Q: The target is an ABM domain-containing protein: MTSRVYVLAQFKPKAGKEAELFNVLKSLEPDSYREEGCIQYMLTRQIDHPSATRNDYPIVFNEIWQDAESWAAHGRRKQIQHFFNSQVKDPAGLVEDAIVTAYSDEGYDYDAPCFDV

The starting nanobody, numbered sequentially along its chain, is: QLQLVESGGGLVQAGGSLRLSCTASGFSFFMGWFRQGPGKEREFVASISYNGRSIYYADSVKGRFTISRDNAKNTLYLQMNSLKSEDTAVYYCAAALFGYPLSPEGFDYWGKGTRVTVSS

The two are predicted to dock like this:
């Protein structure tokens, strides 16, 4: 069984650019959801909550990929490369910083009985 | 397509130093150096993430080589100190947006290489 890859792509917008960056990132969702091996590709925004620590990366893609190859293939798409070239690399882009972290489910069996019984 | 151009290779005596450079035409999260010695398979040397938070070295070069990048110039560097004859190889720059930082299969784009020869 292959291990799923859970990705947090976290974006710090340039000053005053949070809403614009959110809209640009939102535009990536439709075609990314259609990729083979994409299980989840959901853009979210940090909230103020008394039980949560606030951080400097208020815009996060919550991604789940069937395997590491599906995630790598996502990075080869022209739309995704264009976003990083225009918004992260380009000094005129909307992104101040991006942190991408990846996590494994270590082959969790989603058809197995629930562990709480 | 992302294009990678290496430079800085040459002939150097054992114990000497060289600095390799690689200029990239586009953004990638991971960049790295691989090398291929005579009659050998291409092997990992070092890799670095975009913001420098993930740096990996092959055991054979750890402590002697330093990888770095200048994102403003979109340039990757490899500072090679205390060079040995075993370091003689063609050195390749490699890149991927989302890749596996320690193996050739994890990189999508490759330069043509720059030759390093370490003489005794």
């Amino acid at each position: 069984m292959t291990s799923r890859v859970y990705v947090l792509a976290q974006f710090k917008p340039k000053a005053g650019k949070e809403a614009e960056l959110f809209n640009v990132l939102k535009s990536l969702e439709p075609d990314s959801y259609r990729e083979e091996g994409c299980i989840q590709y959901m853009l979210t925004r940090q909230i103020d909550h008394p039980s949560a620590t606030r951080n400097d990366y208020p815009i996060v893609f919550n991604e789940i990929w069937q395997d590491a190859e599906s995630w790598a293939a996502h990075g080869r798409r022209k739309q995704i490369q264009h976003f990083f070239n225009s918004q992260v690399k380009d000094p005129a882009g909307l992104v101040e910083d991006a942190i991408v972290t990846a996590y494994s489910d270590e082959g969790y069996d989603y058809d197995a009985p629930c562990f709480d019984v | 397509q992302l294009q990678l151009v290496e430079s800085g290779g040459g002939l150097v005596q054992a114990g000497g130093s060289l600095r390799l450079s690689c200029t990239a035409s586009g953004f990638s999260f991971f960049m790295g150096w691989f090398r291929q010695g005579p009659g050998k398979e291409r092997e990992f040397v070092a890799s670095i993430s975009y913001n420098g938070r993930s740096i990996y070295y092959a055991d054979s070069v750890k402590g002697r080589f330093t990888i770095s990048r200048d994102n403003a110039k979109n340039t990757l560097y490899l500072q090679m100190n205390s060079l040995k004859s075993e370091d003689t190889a063609v050195y390749y720059c490699a890149a991927a947006l989302f890749g596996y930082p320690l193996s050739p299969e994890g990189f999508d784009y490759w330069g043509k290489g720059t030759r390093v020869t370490v003489s005794s």

A: The structures and outcomes are computed rather than measured, with each effect drawn from a comparison of predicted interfaces.

Q: What is the predicted binding outcome of F27T in the binder?

A: Greatly impaired binding. F27, in the binder's CDR1 loop, rests against the target's F84, V88 and K89 and makes a backbone hydrogen bond to its N85. The threonine mutant cannot be placed reliably, so its contacts are unknown. A small, polar side chain probably cannot cover this helical patch as the ring does.

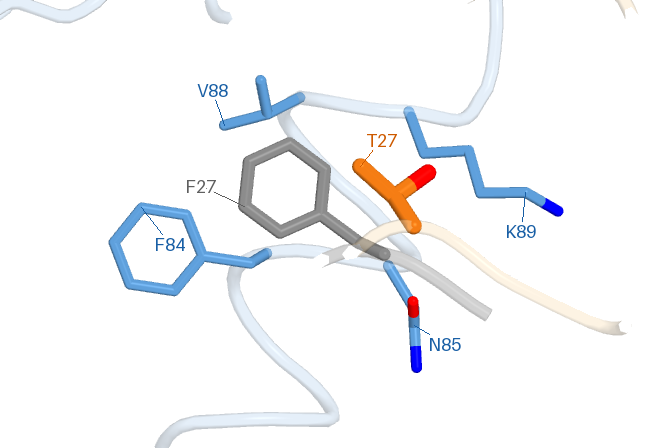
F27T laid onto the earlier design's pose, with the old side chain gray, the new one orange and target residues F84, N85, V88 and K89 blue. Only one of the repeated predictions is pictured each time, with dashes for its possible hydrogen bonds; the text follows the consensus of the predictions, so the two can differ.

Q: Is a gain, a loss or no change expected from F29Y?

A: A large loss. F29, also in CDR1, touches the target's F84 and V100. Tyrosine adds only a hydroxyl, yet leaves the binding mode uncertain. Burying a polar group among these hydrophobic neighbours may be costly.

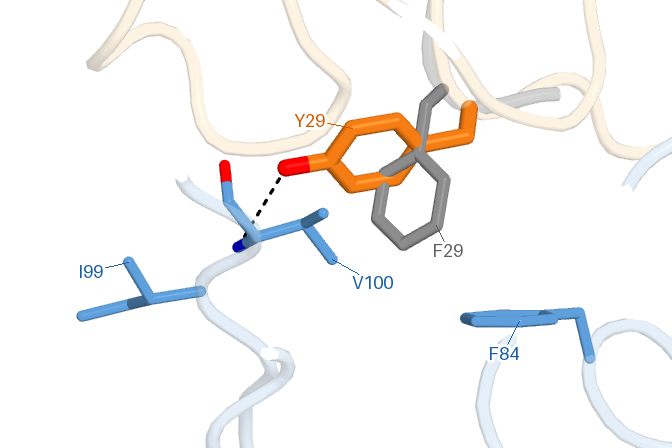
F29Y beside target residues F84, I99 and V100.

Q: For predicted binding, is the L97F mutant an upgrade or a downgrade?

A: A steep downgrade. L97, in the binder's CDR3 loop, lies against the target's G75 and F84. No dependable arrangement emerges with phenylalanine. Both side chains are hydrophobic, so the ring's size or rigidity is the likelier problem.

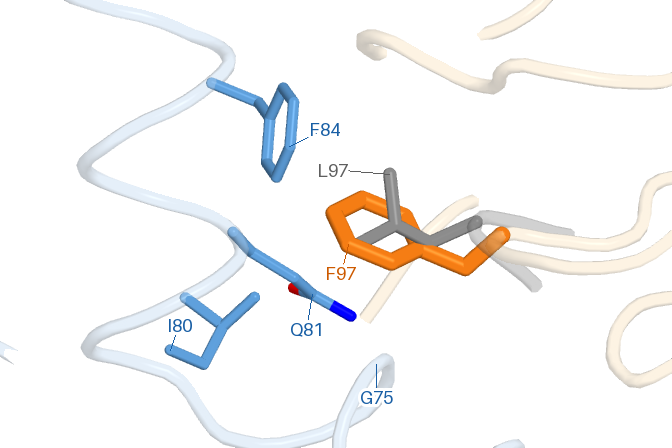
L97F with target residues G75, I80, Q81 and F84.

Q: Would F98K make the binder better?

A: Probably not; it looks far worse. F98 of CDR3 nestles among the target's W71, H74, G75 and F84, a largely aromatic setting. The lysine mutant has no trustworthy placement, but it presumably brings a charge that needs water into a site suited to a flat, nonpolar ring.

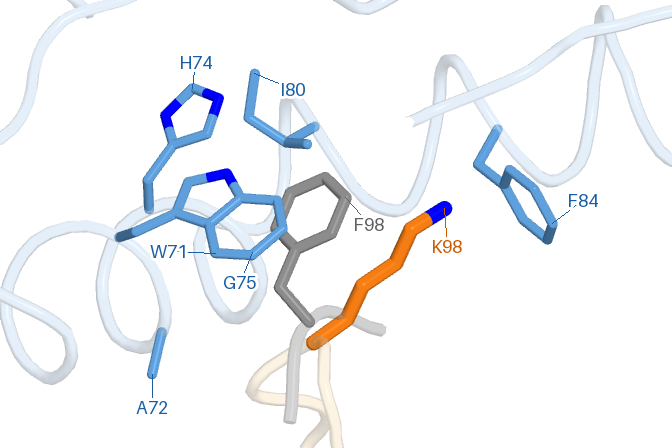
F98K among target residues W71, A72, H74, G75, I80 and F84.

Q: Would F98R be a gain or a loss for predicted binding?

A: A large loss. Where this mutant would sit is unclear. Arginine has a flat end that can stack on rings, but its charge and length seem a poor substitute for phenylalanine beside the target's W71 and F84.

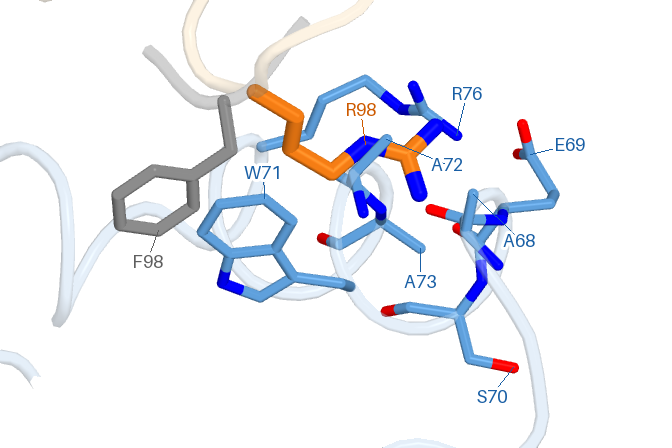
F98R laid onto the earlier design's pose, with target residues A68, E69, S70, W71, A72, A73 and R76.

Q: How would you characterise the modelled outcome of F29I?

A: Impaired binding, though less severely than with F29Y. The prediction does not settle on a complex. Isoleucine keeps the position hydrophobic, but its shorter, branched shape may not span the target's F84 and V100 as phenylalanine does.

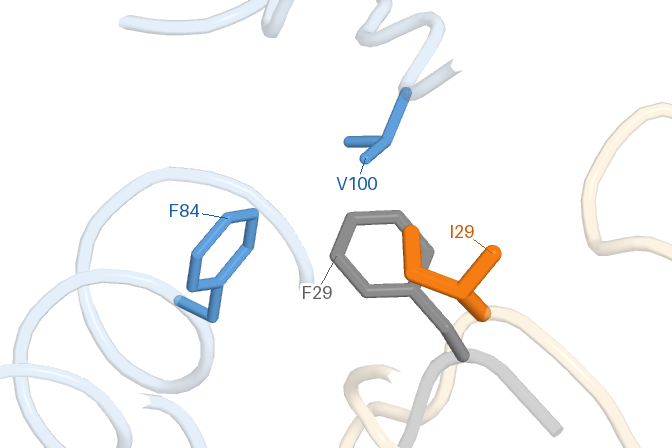
F29I next to target residues F84 and V100.

Q: Gain, loss or no change from S49N?

A: A predicted gain, so this mutant replaces the start as the best design so far. Position 49 lies at the beginning of the binder's CDR2, and neither serine nor asparagine makes a lasting contact with the target. The binder shifts its placement, which suggests an indirect effect, but the contacts do not explain the gain.

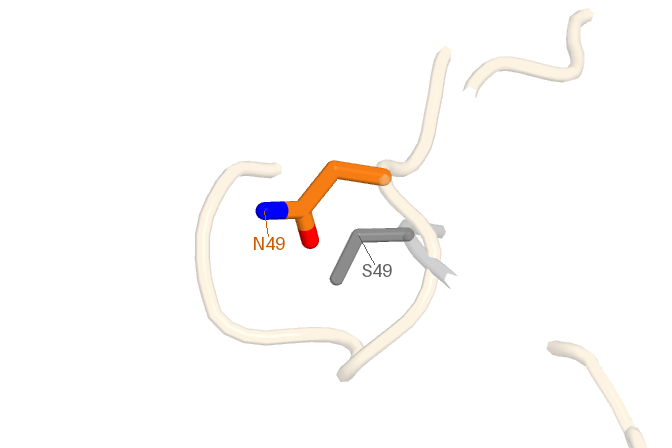
S49N, with no target residue near enough to be drawn.

Q: With S49N carried forward, is the F98I mutant an upgrade or a downgrade?

A: A large downgrade in predicted binding. Isoleucine gives no reliable fit where phenylalanine meets the target's W71, H74, G75 and F84. Since an uncharged replacement suffers along with lysine and arginine, the site appears to need the ring's shape as well as its hydrophobicity.

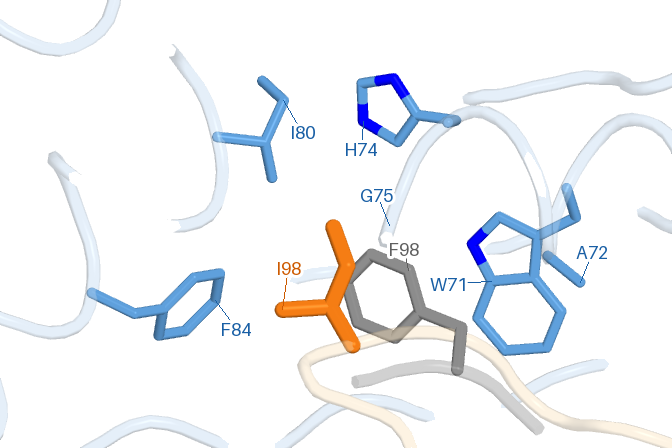
F98I among target residues W71, A72, H74, G75, I80 and F84.

Q: Would D108E improve the binder?

A: Probably not; it looks much worse. D108, near the end of CDR3, lies against the target's R76 and forms a salt bridge with it. Glutamate keeps the charge, yet the complex becomes uncertain. Its extra methylene may put the carboxylate out of position for that pairing.

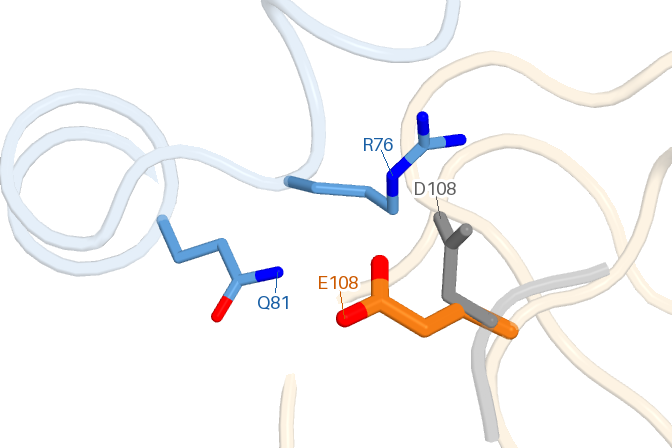
D108E with target residues R76 and Q81.

Q: Would P101E be a gain or a loss for modelled binding?

A: A gain, making S49N+P101E the best design so far. Neither residue at this CDR3 position touches the target consistently, but the binder's neighbouring Y100 picks up a contact with the target's A72. Proline restricts the backbone, so replacing it may let the loop settle against the helix.

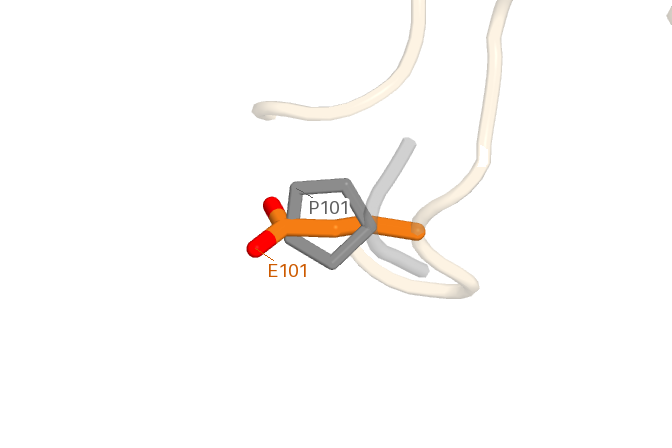
P101E, with no target residue close enough to show.

Q: What binding outcome is predicted for F27I?

A: Strongly impaired binding. Isoleucine keeps the contact with the target's F84 and the backbone hydrogen bond to its N85, but no longer reaches V88 or K89. This suggests that covering the next turn of the target's helix is an important part of the ring's job.

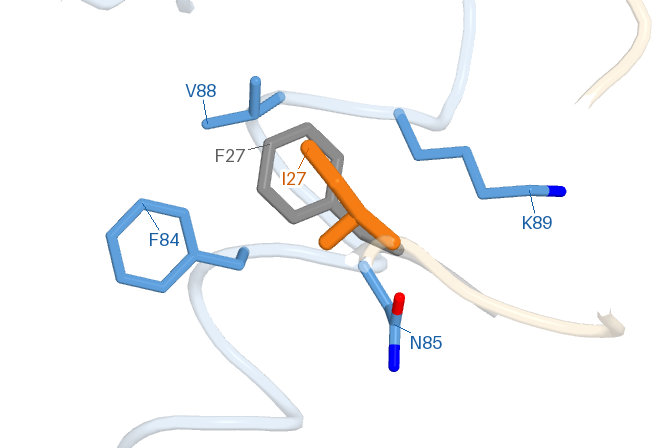
F27I beside target residues F84, N85, V88 and K89.

Q: Gain, loss or no change from Y100F?

A: Essentially no predicted change, and tyrosine stays. The binder's Y100 lies along the target's A68, E69 and A72, whereas phenylalanine keeps only A68. Neither the hydroxyl nor the wider contact seems to contribute much here.

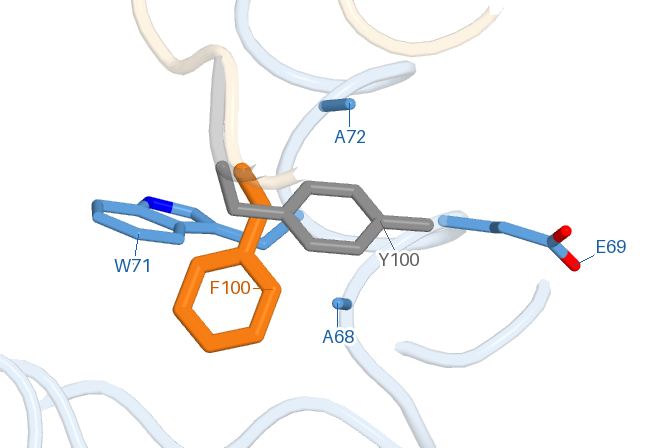
Y100F with target residues A68, E69, W71 and A72.

Q: For computed binding, is the F29M mutant an upgrade or a downgrade?

A: A major downgrade. In the best design so far, F29 meets the target's F84 and its strand residues A98 and V100. Methionine loses A98, although the binder's F27 gains packing against the target's N85. A flexible chain probably fills this space between helix and strand less well than a rigid ring.

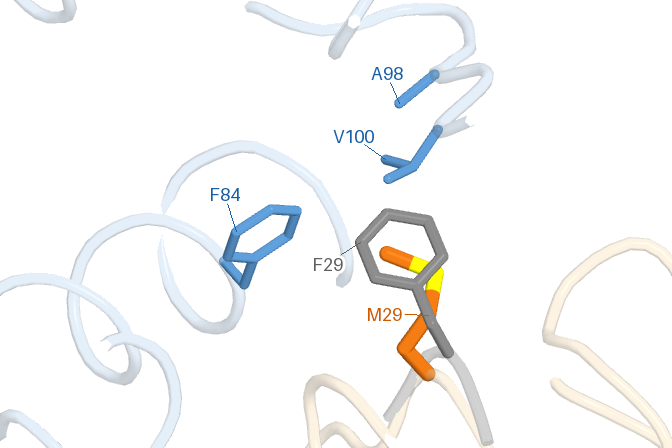
F29M beside target residues F84, A98 and V100.

Q: Would F27Y make the binder better?

A: Probably not; it looks far worse. Like phenylalanine, tyrosine touches the target's F84, V88 and K89 and keeps the backbone hydrogen bond to its N85, so the contacts do not account for the drop. One possibility is that the hydroxyl gives up water without finding a new partner.

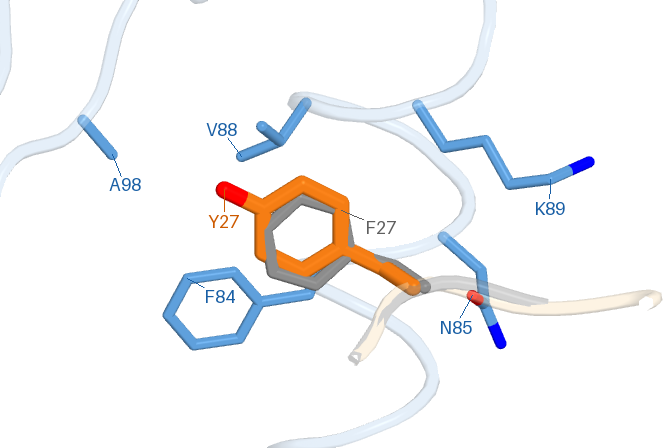
F27Y with target residues F84, N85, V88, K89 and A98.

Q: Would F30I be a gain or a loss for binding?

A: A predicted gain, and F30I+S49N+P101E becomes the best design so far. Neither side chain at binder position 30 engages the target steadily, so no contact explains the result. The edit might influence how CDR1 presents F27 and F29, but that is conjecture.

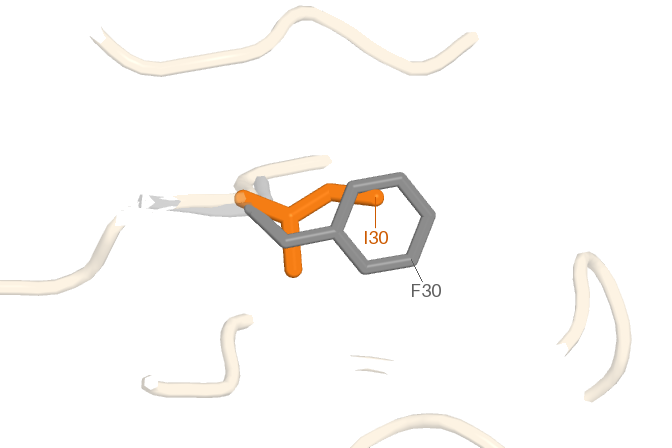
F30I, with no target residue within drawing range.

Q: How would you characterise the predicted outcome of F27W?

A: Impaired binding. Tryptophan preserves the contacts with the target's F84, V88 and K89 and the backbone hydrogen bond to its N85. The binder's Y50 even gains hydrogen bonds to the target's backbone at A98 and V100. These contacts leave the loss unexplained, though the larger ring may fit less comfortably.

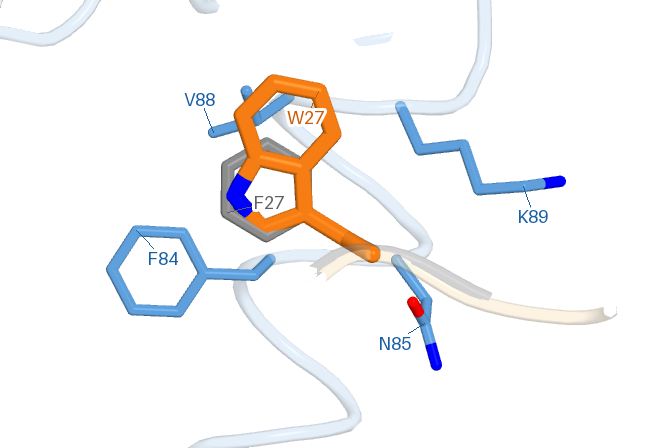
F27W beside target residues F84, N85, V88 and K89.

Q: On the best design so far, is L97F an upgrade or a downgrade?

A: A large predicted downgrade, as it is on the starting design. Phenylalanine keeps leucine's contacts with the target's G75 and F84 and adds Q81, while the binder's Y50 meets the target's A98 and hydrogen-bonds to its backbone. However, the binder's F98 loses touch with the target's H74 and F84. The new ring seems to crowd out a more valuable neighbour.

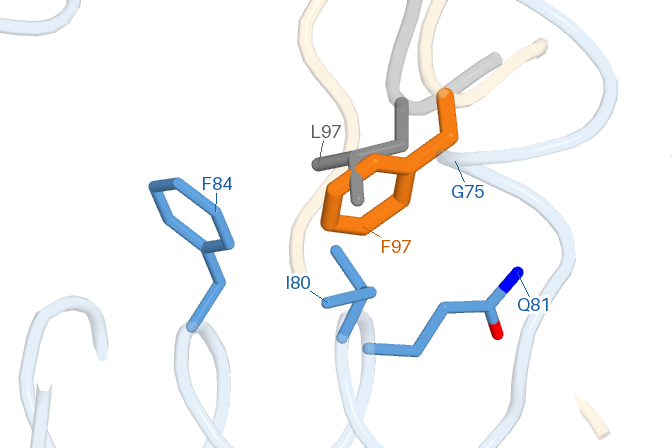
L97F among target residues G75, I80, Q81 and F84.

Q: Would E101R make the binder better?

A: Probably not; it looks about unchanged, so glutamate stays. The binder's E101 has no regular partner on the target, whereas arginine forms a salt bridge with the target's D111 and the binder shifts position. That opposite charges fare alike fits the idea that P101E helps by removing proline.

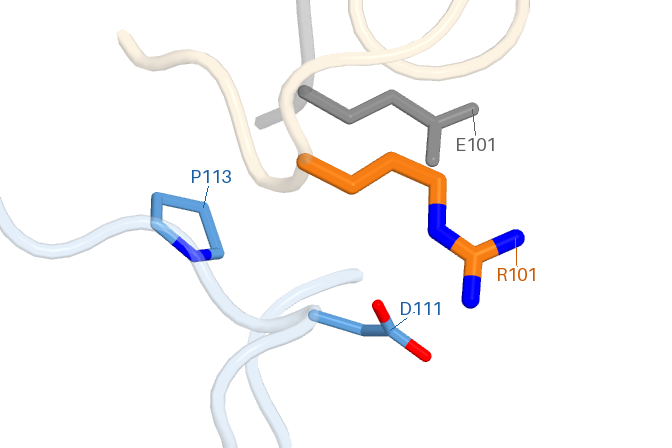
E101R with target residues D111 and P113.

Q: With F30I now present, would Y100F be a gain or a loss for predicted binding?

A: Neither one, and tyrosine is again retained. This time both rings lie against the target's A68, E69 and A72. The ring apparently supplies the packing, leaving the hydroxyl dispensable.

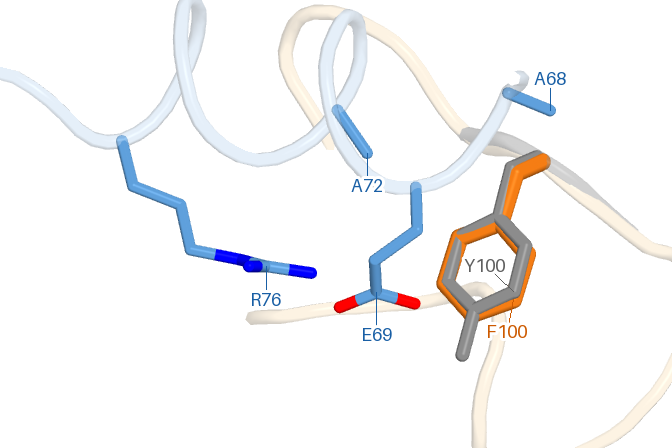
Y100F beside target residues A68, E69, A72 and R76.

Q: Which design is best overall?

A: F30I+S49N+P101E, which has a confidently modelled interface and is predicted to bind far better than the start. Its sequence is: QLQLVESGGGLVQAGGSLRLSCTASGFSFIMGWFRQGPGKEREFVASINYNGRSIYYADSVKGRFTISRDNAKNTLYLQMNSLKSEDTAVYYCAAALFGYELSPEGFDYWGKGTRVTVSS

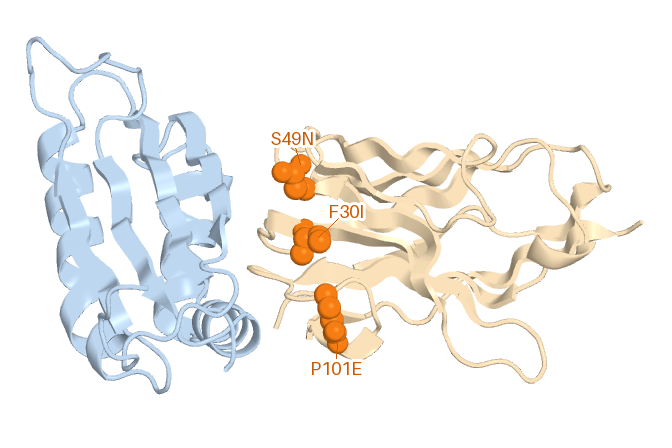
The whole final complex, with the target pale blue, the binder pale orange and the side chains that differ from the start as orange spheres.

Q: What does this target want from a binder?

A: The predictions favour a closely fitted hydrophobic cluster around the target's F84, formed by the binder's F27, F29, L97 and F98. F27 extends to the target's V88 and K89, F29 to its A98 and V100, and F98 to its W71, H74 and G75. Phenylalanine outranks every replacement tried at those three positions, while position 97 prefers leucine to a bulkier ring.

Among the polar contacts, the predictions favour aspartate over glutamate at binder position 108, opposite the target's R76. The binder's Y109 hydrogen-bonds to the target's Q81, though no mutant tests its importance. Binder position 100 accepts either tyrosine or phenylalanine.

The edits to avoid are those that shrink, enlarge or add polarity to the hydrophobic cluster, even when they bring new contacts elsewhere. The predicted gains come from keeping it intact and changing loop positions with no steady contact of their own: isoleucine at 30, asparagine at 49, and glutamate in place of proline at 101, where arginine does about as well.